The target is the non-heme iron oxygenase ferredoxin subunit from Chloroflexota.

Target sequence: MKANEFRPAQLKPGQVTRLHVDGEPVAVYNVDGVFFATHDHCTHARGPLSEGRLDGKKIICPWHDSCFDVTDGSVLCGPARKPVKTYQVTVAGEIARVE

Starting antibody Fv, numbered sequentially along each chain: VH: QVQLQESGPGLVKPSETLSLTCTVSGGFGPYRSVFWGWIRQPPGKGLEWIGSISQSGSTNYNPSLKSRVTISVDTSKNQFSLKMNSMTAADTAVYYCARQAGYSLDSGGGYYPVDFYYWGQGTLVTVSS VL: QSALTQPPSVSGAPGQRVAISCTGSSANIRDLVELHWYQQLPRTAPKLLIYGNEPDDSGVPDRFSGSQSGTSASLVITGLQPEDEADYFCQSYDISLNVVVFGTGTKVTVL

Structure prediction before any mutation:
Amino acid sequence: MKANEFRPAQLKPGQVTRLHVDGEPVAVYNVDGVFFATHDHCTHARGPLSEGRLDGKKIICPWHDSCFDVTDGSVLCGPARKPVKTYQVTVAGEIARVE
Amino acid sequence: QVQLQESGPGLVKPSETLSLTCTVSGGFGPYRSVFWGWIRQPPGKGLEWIGSISQSGSTNYNPSLKSRVTISVDTSKNQFSLKMNSMTAADTAVYYCARQAGYSLDSGGGYYPVDFYYWGQGTLVTVSS
Amino acid sequence: QSALTQPPSVSGAPGQRVAISCTGSSANIRDLVELHWYQQLPRTAPKLLIYGNEPDDSGVPDRFSGSQSGTSASLVITGLQPEDEADYFCQSYDISLNVVVFGTGTKVTVL
């Protein structure tokens, strides 16, 4: 299985995992059965979003509590001020791919 | 908004035990990448890390203080605490609690503490007879 | 025991450039462990100012910057302002001893 792929059955609703897209760390979120992906680094201090808390569509960075909407990468709460990059998730059978 | 507040006595007699509690509001956890720390600062002097505790209760202490320090966490109360035995005049300081970021290793090698972002206001503890 | 040594004081006039060094032993602090910088205004708790070698994007003025090479780091303040008068501490982590290390602290005085 490639670095930018994951098994949807292994990522339960409300869970977050981390993978790589072209060498960049990417967080993948299951929001009520729908998968979204953002760059893993918080735009404030590069804290690992995949280690944070997912609350609905909101990911809260574990370091300084910046938070983002995982569906579009927008900042919902500071100290971060810039959005995170988003990625596309394509599910095909037992494998999903992030690009 | 995350807030930390120290509580405990401001005056301790020599040889007695200091007991401080830090109450956290607005973001206690659980996070794998967060530690809870105690730092002290004698008046007019620098910062000295006392120790840190993970969300799971794993502790890490300043070696010069380790023999007389115990840090604990109570996740049901959103609190963590410091006990320091055998206090002396040299232990007079402002005591801070702080929330500490932890850095995760991509290879699955674990976490280690990094920076302190949220600090309590500090509480002066004076050791005098 | 691990140590991070800073000059006790640095001074400058408004608008000047000042630099604060932070130096560790190579045996205690690895090149790969980033240093952080804190500003402490009088009678307040320290505030994280620089994470690693970079100012953050969210409220630290551009005049603050950090750099690190080997076991040495520097905090640089360009265009010094009166409100920059404070104590500054570096902080890192000694992997071999598994301990947090604060620098000895530097008082910046604005003339």

Every structure and binding outcome here comes from computation, and nothing has been measured.

## Candidate 1: VL D56M

Problem: VL Asp56, in CDR-L2, rests against target His44 and hydrogen bonds to it. What happens with methionine in its place?

Solution: The swap is predicted to be advantageous, and this design becomes the parent, the one on which new candidates are built. Met56 gives up the hydrogen bond but lies against both His44 and His64 in the target's loops, which may suit a flexible, uncharged side chain. Elsewhere, VH Ser33 gains a hydrogen bond to target Trp63, while VH Tyr103 leaves that residue and VH Tyr118 leaves target His64.

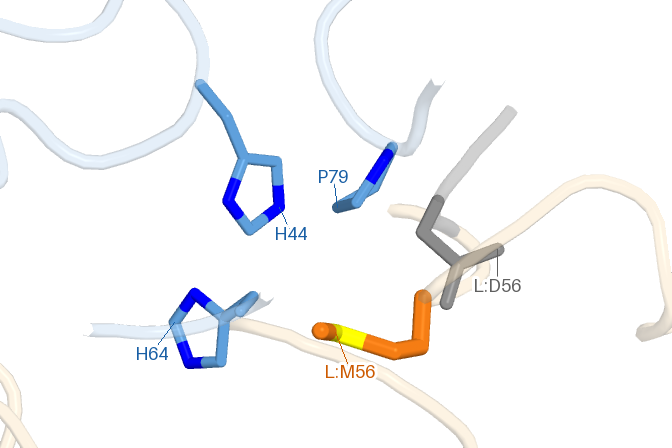
VL D56M with the old binder overlaid on the new pose, showing the old side chain in gray, the new in orange, and target His44, His64 and Pro79 in blue. Dashes in these pictures mark polar contacts in a single prediction; the description keeps to bonds found in a majority of the models.

## Candidate 2: VH P30H

Problem: VH Pro30, in CDR-H1, only grazes Glu51 on a target helix. Does a histidine change anything?

Solution: Histidine is predicted to be tolerated, with no clear gain, so the parent stays. Its contact with Glu51 is just as faint, suggesting that this position contributes little in the current pose.

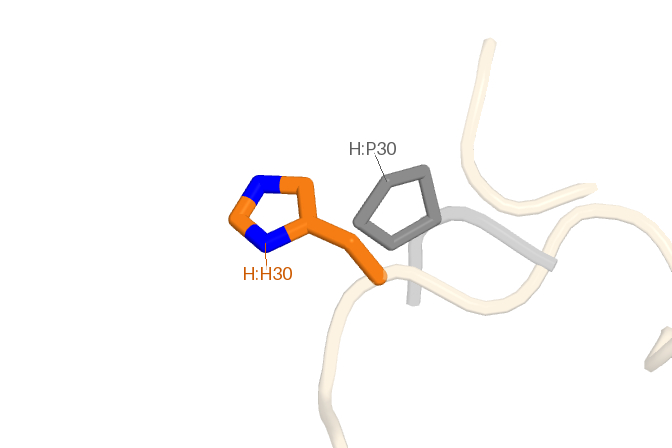
VH P30H, with no target residue near enough to draw.

## Candidate 3: VL M56H

Problem: VL Met56 lies against target His44 and His64. How does a histidine compare?

Solution: The prediction is a tie: the swap is tolerated, and the parent keeps methionine. His56 touches both target rings and adds hydrogen bonds to His44. At target Trp63, VH Tyr103 regains contact and VH Ser33 loses its bond. Reaching both histidines, or shedding the original negative charge, may matter more here than hydrogen bonding.

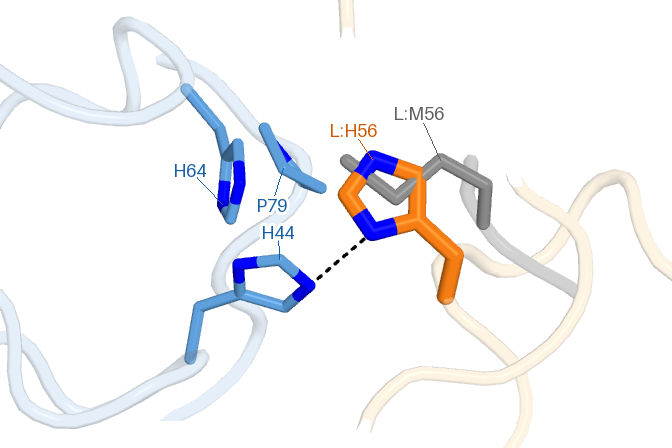
VL M56H beside target His44, His64 and Pro79.

## Candidate 4: VL Y51F

Problem: The framework residue VL Tyr51 sits against target Ala45 and His64. What does removing its hydroxyl do?

Solution: Phenylalanine is predicted to be tolerated, leaving the parent as it is. The ring keeps both contacts, so the hydroxyl appears dispensable. Meanwhile, VH Ser33 trades its hydrogen bond to target Trp63 for contact with target Glu51.

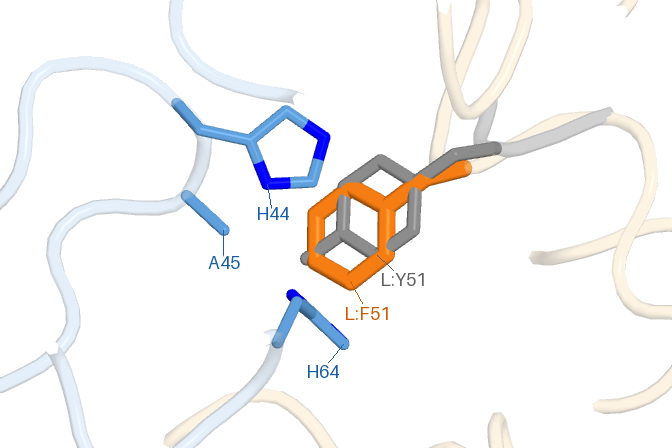
VL Y51F with target His44, Ala45 and His64.

## Candidate 5: VH Y31F and VH D115L

Problem: VH Tyr31, in CDR-H1, leans on target Pro62, while VH Asp115, in CDR-H3, touches target His64 and hydrogen bonds to it. What if both become more hydrophobic?

Solution: Together the swaps are predicted to be severely damaging, and the antibody can no longer be placed reliably on the target. Leucine's side chain cannot hydrogen bond to His64, which makes it a suspect, but this pair alone cannot assign the blame.

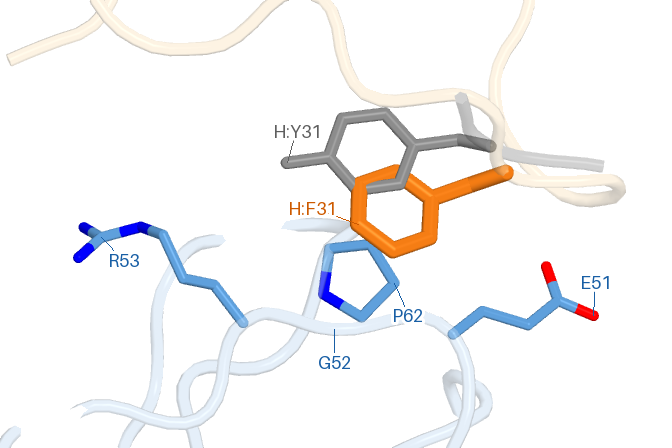
VH Y31F overlaid on the parent's pose, with target Glu51, Gly52, Arg53 and Pro62.

## Candidate 6: VH A101S

Problem: VH Ala101, in CDR-H3, nestles against target Trp63. How does serine fare there?

Solution: This small change is predicted to be damaging, even though Ser101 keeps the Trp63 contact and adds a hydrogen bond to target His64. One possibility is that stripping water from a hydroxyl beside the large aromatic ring costs more than the new bond repays.

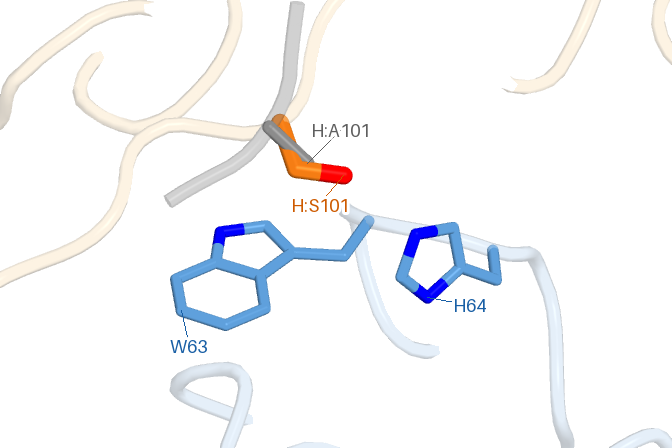
VH A101S next to target Trp63 and His64.

## Candidate 7: VH L105S and VH Y117N

Problem: In CDR-H3, VH Leu105 has no lasting contact with the target, and VH Tyr117 presses on target His64. What comes of making both smaller and polar?

Solution: The pair is predicted to be damaging. Ser105 still finds no stable partner, while Asn117 touches His64 and hydrogen bonds to the backbone of target Trp63. Losing the broad tyrosine ring could outweigh that bond, though an effect of Ser105 on the loop is also possible.

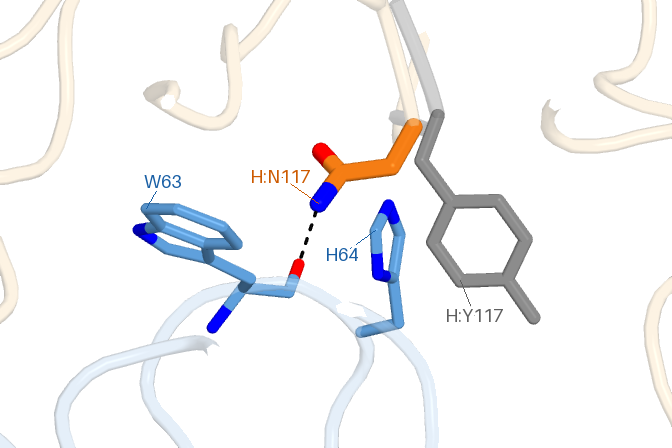
VH Y117N with target Trp63 and His64.

## Candidate 8: VL Y51A

Problem: VL Tyr51 meets target Ala45 and His64. What happens when it is trimmed to alanine?

Solution: Removing the ring is predicted to be damaging. Ala51 only brushes target His44 and His64, and the antibody shifts, bringing VL Glu34 into a salt bridge with target Arg46 and VL Glu54 against His44. Since phenylalanine is tolerated, the ring's bulk probably helps seat the light chain.

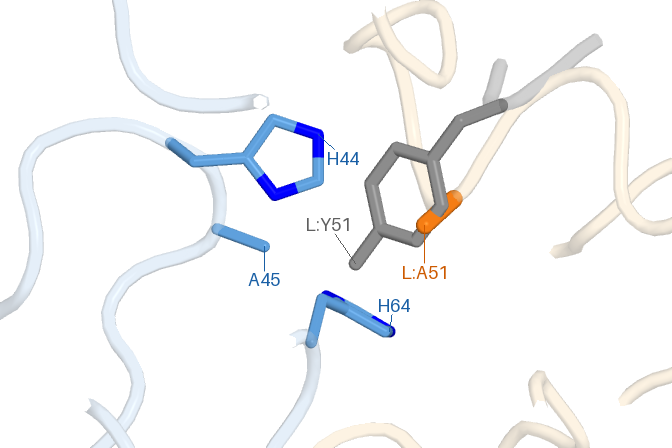
VL Y51A with target His44, Ala45 and His64.

## Candidate 9: VH D115N

Problem: VH Asp115 hydrogen bonds to target His64. What is the effect of asparagine, similar in shape but neutral?

Solution: The swap is predicted to be highly damaging, leaving no trustworthy bound structure. An amide is a weaker hydrogen bond acceptor than a carboxylate, so the link to His64 may depend on the charged group.

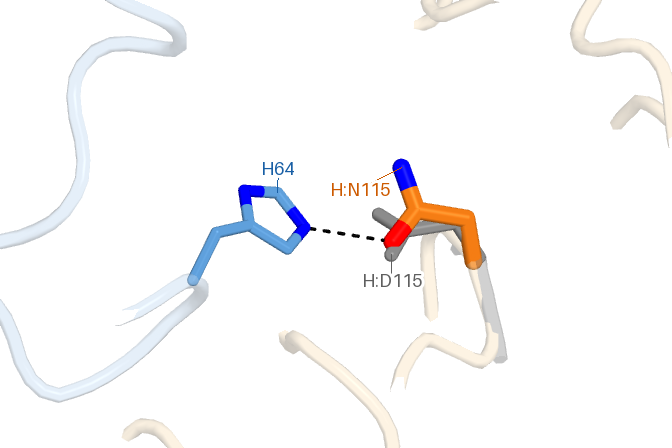
VH D115N near target His64.

## Candidate 10: VH G102L

Problem: VH Gly102, in CDR-H3, makes only glancing contact with target Trp63. What does a leucine side chain bring?

Solution: Leucine is predicted to be damaging. Its backbone hydrogen bonds to Trp63, VH Tyr103 and VH Val114 gain contact with the same residue, and VH Tyr31 reaches target Arg53, although VH Ser33 loses its bond to Trp63. These contacts, mostly gains, do not explain the result. A bulky residue may strain the loop.

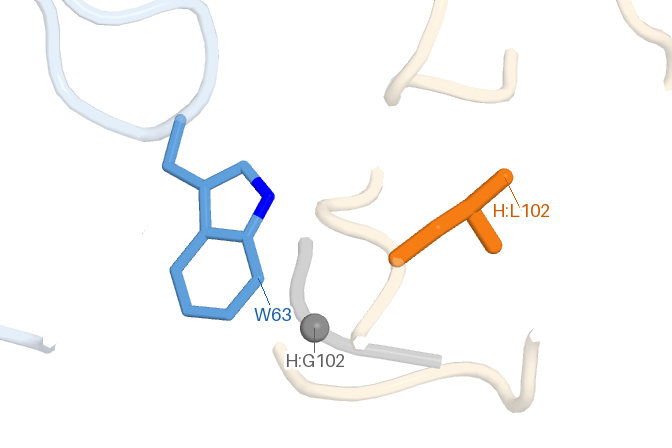
VH G102L beside target Trp63.

## Candidate 11: VH D115E

Problem: Glutamate carries the same charge as VH Asp115 on a side chain one carbon longer. How does it do as the partner of target His64?

Solution: It is predicted to be severely damaging, and the binding pose becomes uncertain. Charge alone seems insufficient: the carboxylate probably has to sit just where aspartate holds it.

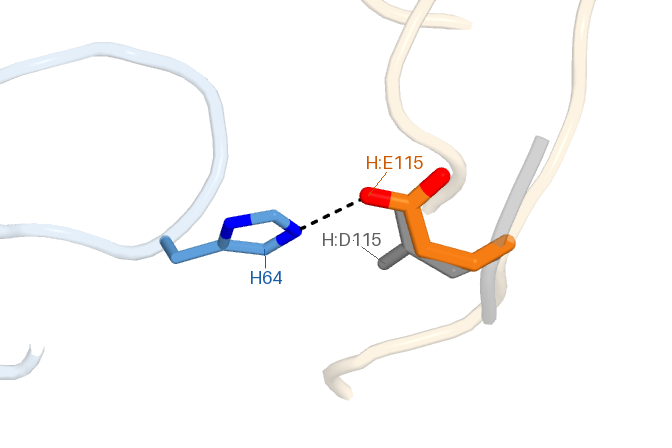
VH D115E near target His64.

## Candidate 12: VH R99I

Problem: VH Arg99, at the base of CDR-H3, hydrogen bonds to the backbone of target Pro62. What follows from a swap to isoleucine?

Solution: The predicted effect is strongly damaging, with no dependable pose to inspect. Isoleucine is shorter and has no side-chain donor, so a lost anchor to the target backbone is a likely cause.

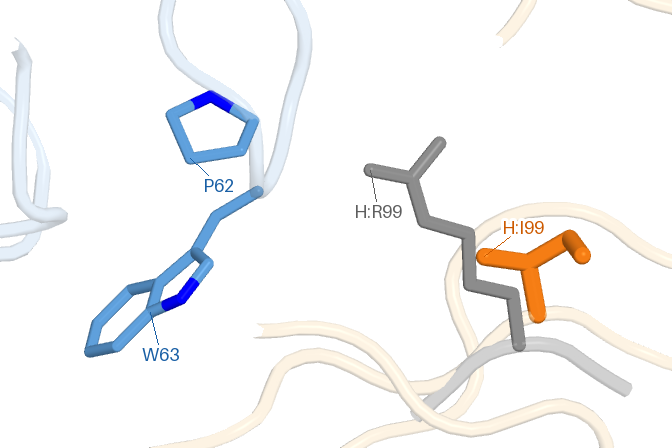
VH R99I with target Pro62 and Trp63.

## Candidate 13: VH G102L and VL D57L

Problem: VH Gly102 skims target Trp63, and VL Asp57, in CDR-L2, skims target Pro79. What if both become leucine?

Solution: The combination is predicted to be severely damaging, and no convincing complex emerges. G102L alone does less harm, which suggests that losing the polar Asp57 adds to the cost, at least in this pairing. Its faint target contact does not explain why.

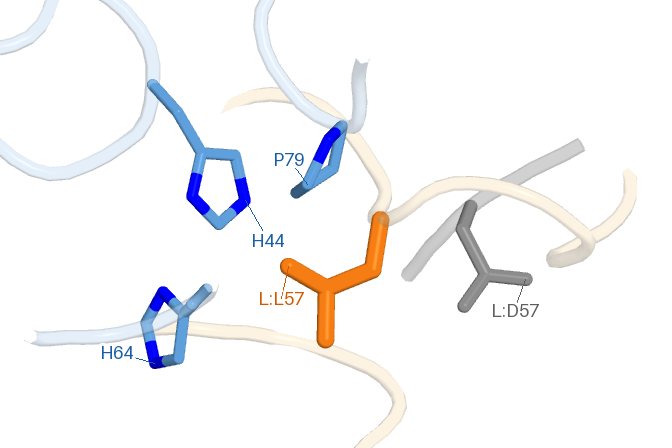
VL D57L with target His44, His64 and Pro79.

## Candidate 14: VH R99G

Problem: VH Arg99 reaches the backbone of target Pro62. How does the design respond to glycine, which has no side chain?

Solution: Glycine is predicted to be highly damaging, and the antibody's placement is unresolved. With both a branched residue and a minimal one faring badly, the likely cause is the loss of arginine's reach and hydrogen bonding.

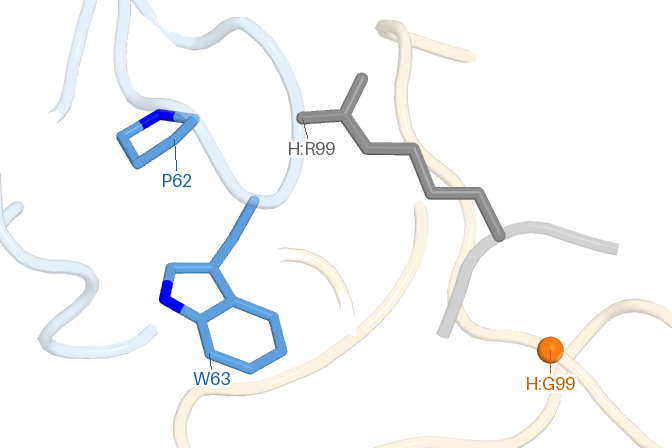
VH R99G with target Pro62 and Trp63.

## Candidate 15: VH Y31I and VH A101P

Problem: VH Tyr31 rests on target Pro62, and VH Ala101 on target Trp63. What do isoleucine and proline do in their places?

Solution: The pair is predicted to be advantageous, and both swaps enter the parent. The antibody repositions, with Ile31 lightly touching target Glu51, Pro101 staying against Trp63, and VH Leu105 meeting target Arg18. Proline may stiffen CDR-H3 while offering the nonpolar surface that serine lacks, but neither swap is tested alone, so the credit cannot be divided.

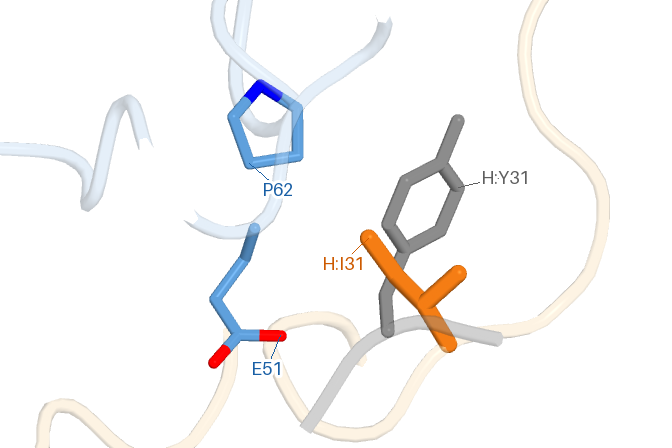
VH Y31I with target Glu51 and Pro62.

## Candidate 16: VH G102A

Problem: In the new parent, VH Gly102 still only grazes target Trp63. What does adding a methyl group do?

Solution: Alanine is predicted to be advantageous and is carried forward. Its own contact stays slight, but VH Tyr103 settles against Trp63 and VL Asp57 against target Pro79. VH Leu105 leaves target Arg18, and VH Pro113 leaves Trp63. A methyl may steady the loop where leucine is too large, although the two are tested in different parents.

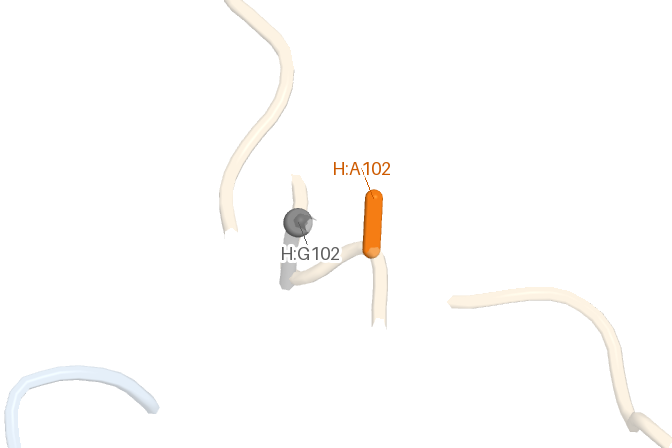
VH G102A, with no target residue close enough to show.

## Candidate 17: VH D106E

Problem: VH Asp106, in CDR-H3, forms a salt bridge with target Arg18 in the starting design but has no persistent target contact in the parent. Does lengthening it to glutamate matter?

Solution: The longer acid is predicted to be advantageous and joins the parent. Glu106 also lacks a stable partner on the target, so the contacts leave this gain unexplained.

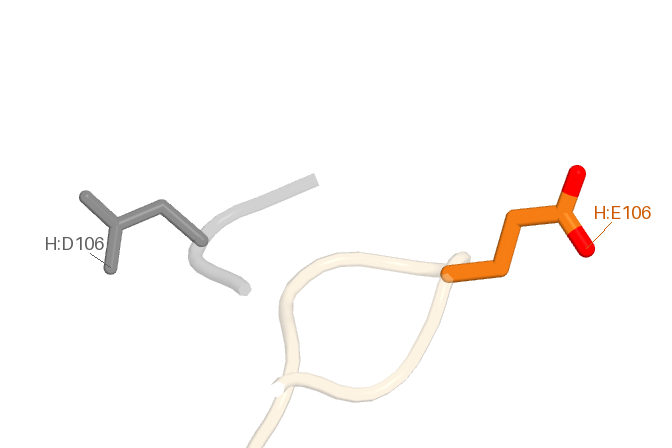
VH D106E with the old binder overlaid on the new pose and no target residue within drawing range.

## Candidate 18: VH D115Q

Problem: VH Asp115 still hydrogen bonds to target His64 in the updated parent. How does glutamine fare in this setting?

Solution: The swap is predicted to be severely damaging and yields no reliable pose, so aspartate stays. Glutamine is both longer and neutral, and the result fits the idea that this site needs aspartate's length and charge together.

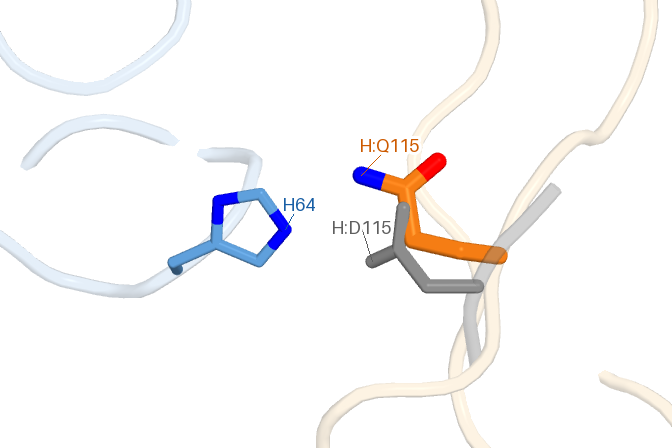
VH D115Q near target His64.

## The resulting design

The best design is candidate 17, which combines VL D56M with VH Y31I, A101P, G102A and D106E. It is predicted to be far better than the starting antibody, and its interface is modelled with confidence.

Final sequence: VH: QVQLQESGPGLVKPSETLSLTCTVSGGFGPIRSVFWGWIRQPPGKGLEWIGSISQSGSTNYNPSLKSRVTISVDTSKNQFSLKMNSMTAADTAVYYCARQPAYSLESGGGYYPVDFYYWGQGTLVTVSS VL: QSALTQPPSVSGAPGQRVAISCTGSSANIRDLVELHWYQQLPRTAPKLLIYGNEPMDSGVPDRFSGSQSGTSASLVITGLQPEDEADYFCQSYDISLNVVVFGTGTKVTVL

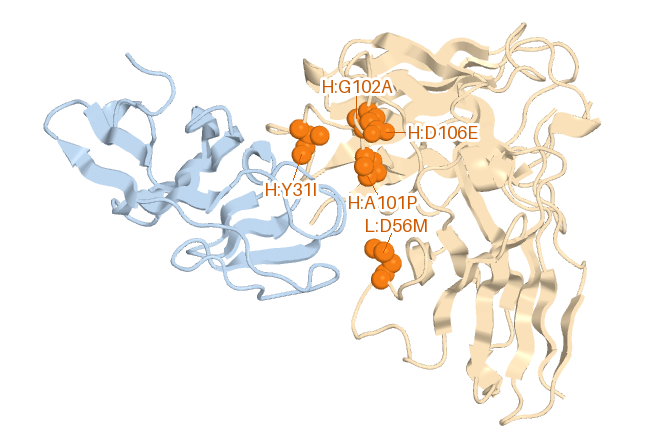
The whole final complex, with the target in pale blue, the binder in pale orange and side chains that differ from the start as orange spheres.

## What this target wants

The predictions favor a binder that grips the target's Pro62 to Asp65 stretch through two polar anchors: arginine at VH 99 for the Pro62 backbone, and aspartate at VH 115 for His64. Every replacement tried at either position is strongly disfavored, however conservative.

Around these anchors, the models favor aromatic and nonpolar surfaces. VL 51 suits tyrosine or phenylalanine, and VL 56 suits methionine or histidine near the target's histidines. In the final model, VH Pro101, Tyr103 and Ser33 surround target Trp63, VH Tyr117 and Tyr118 hydrogen bond to target Asp65, and CDR-H1 covers target Glu51. Alanine at VH 102 and glutamate at VH 106 are favored despite little or no direct contact.

The predictions argue against serine at VH 101, leucine at VH 102 and removing the ring at VL 51. They also caution against judging a swap by its new hydrogen bonds or salt bridges, since several candidates gain these and still fall behind their parent.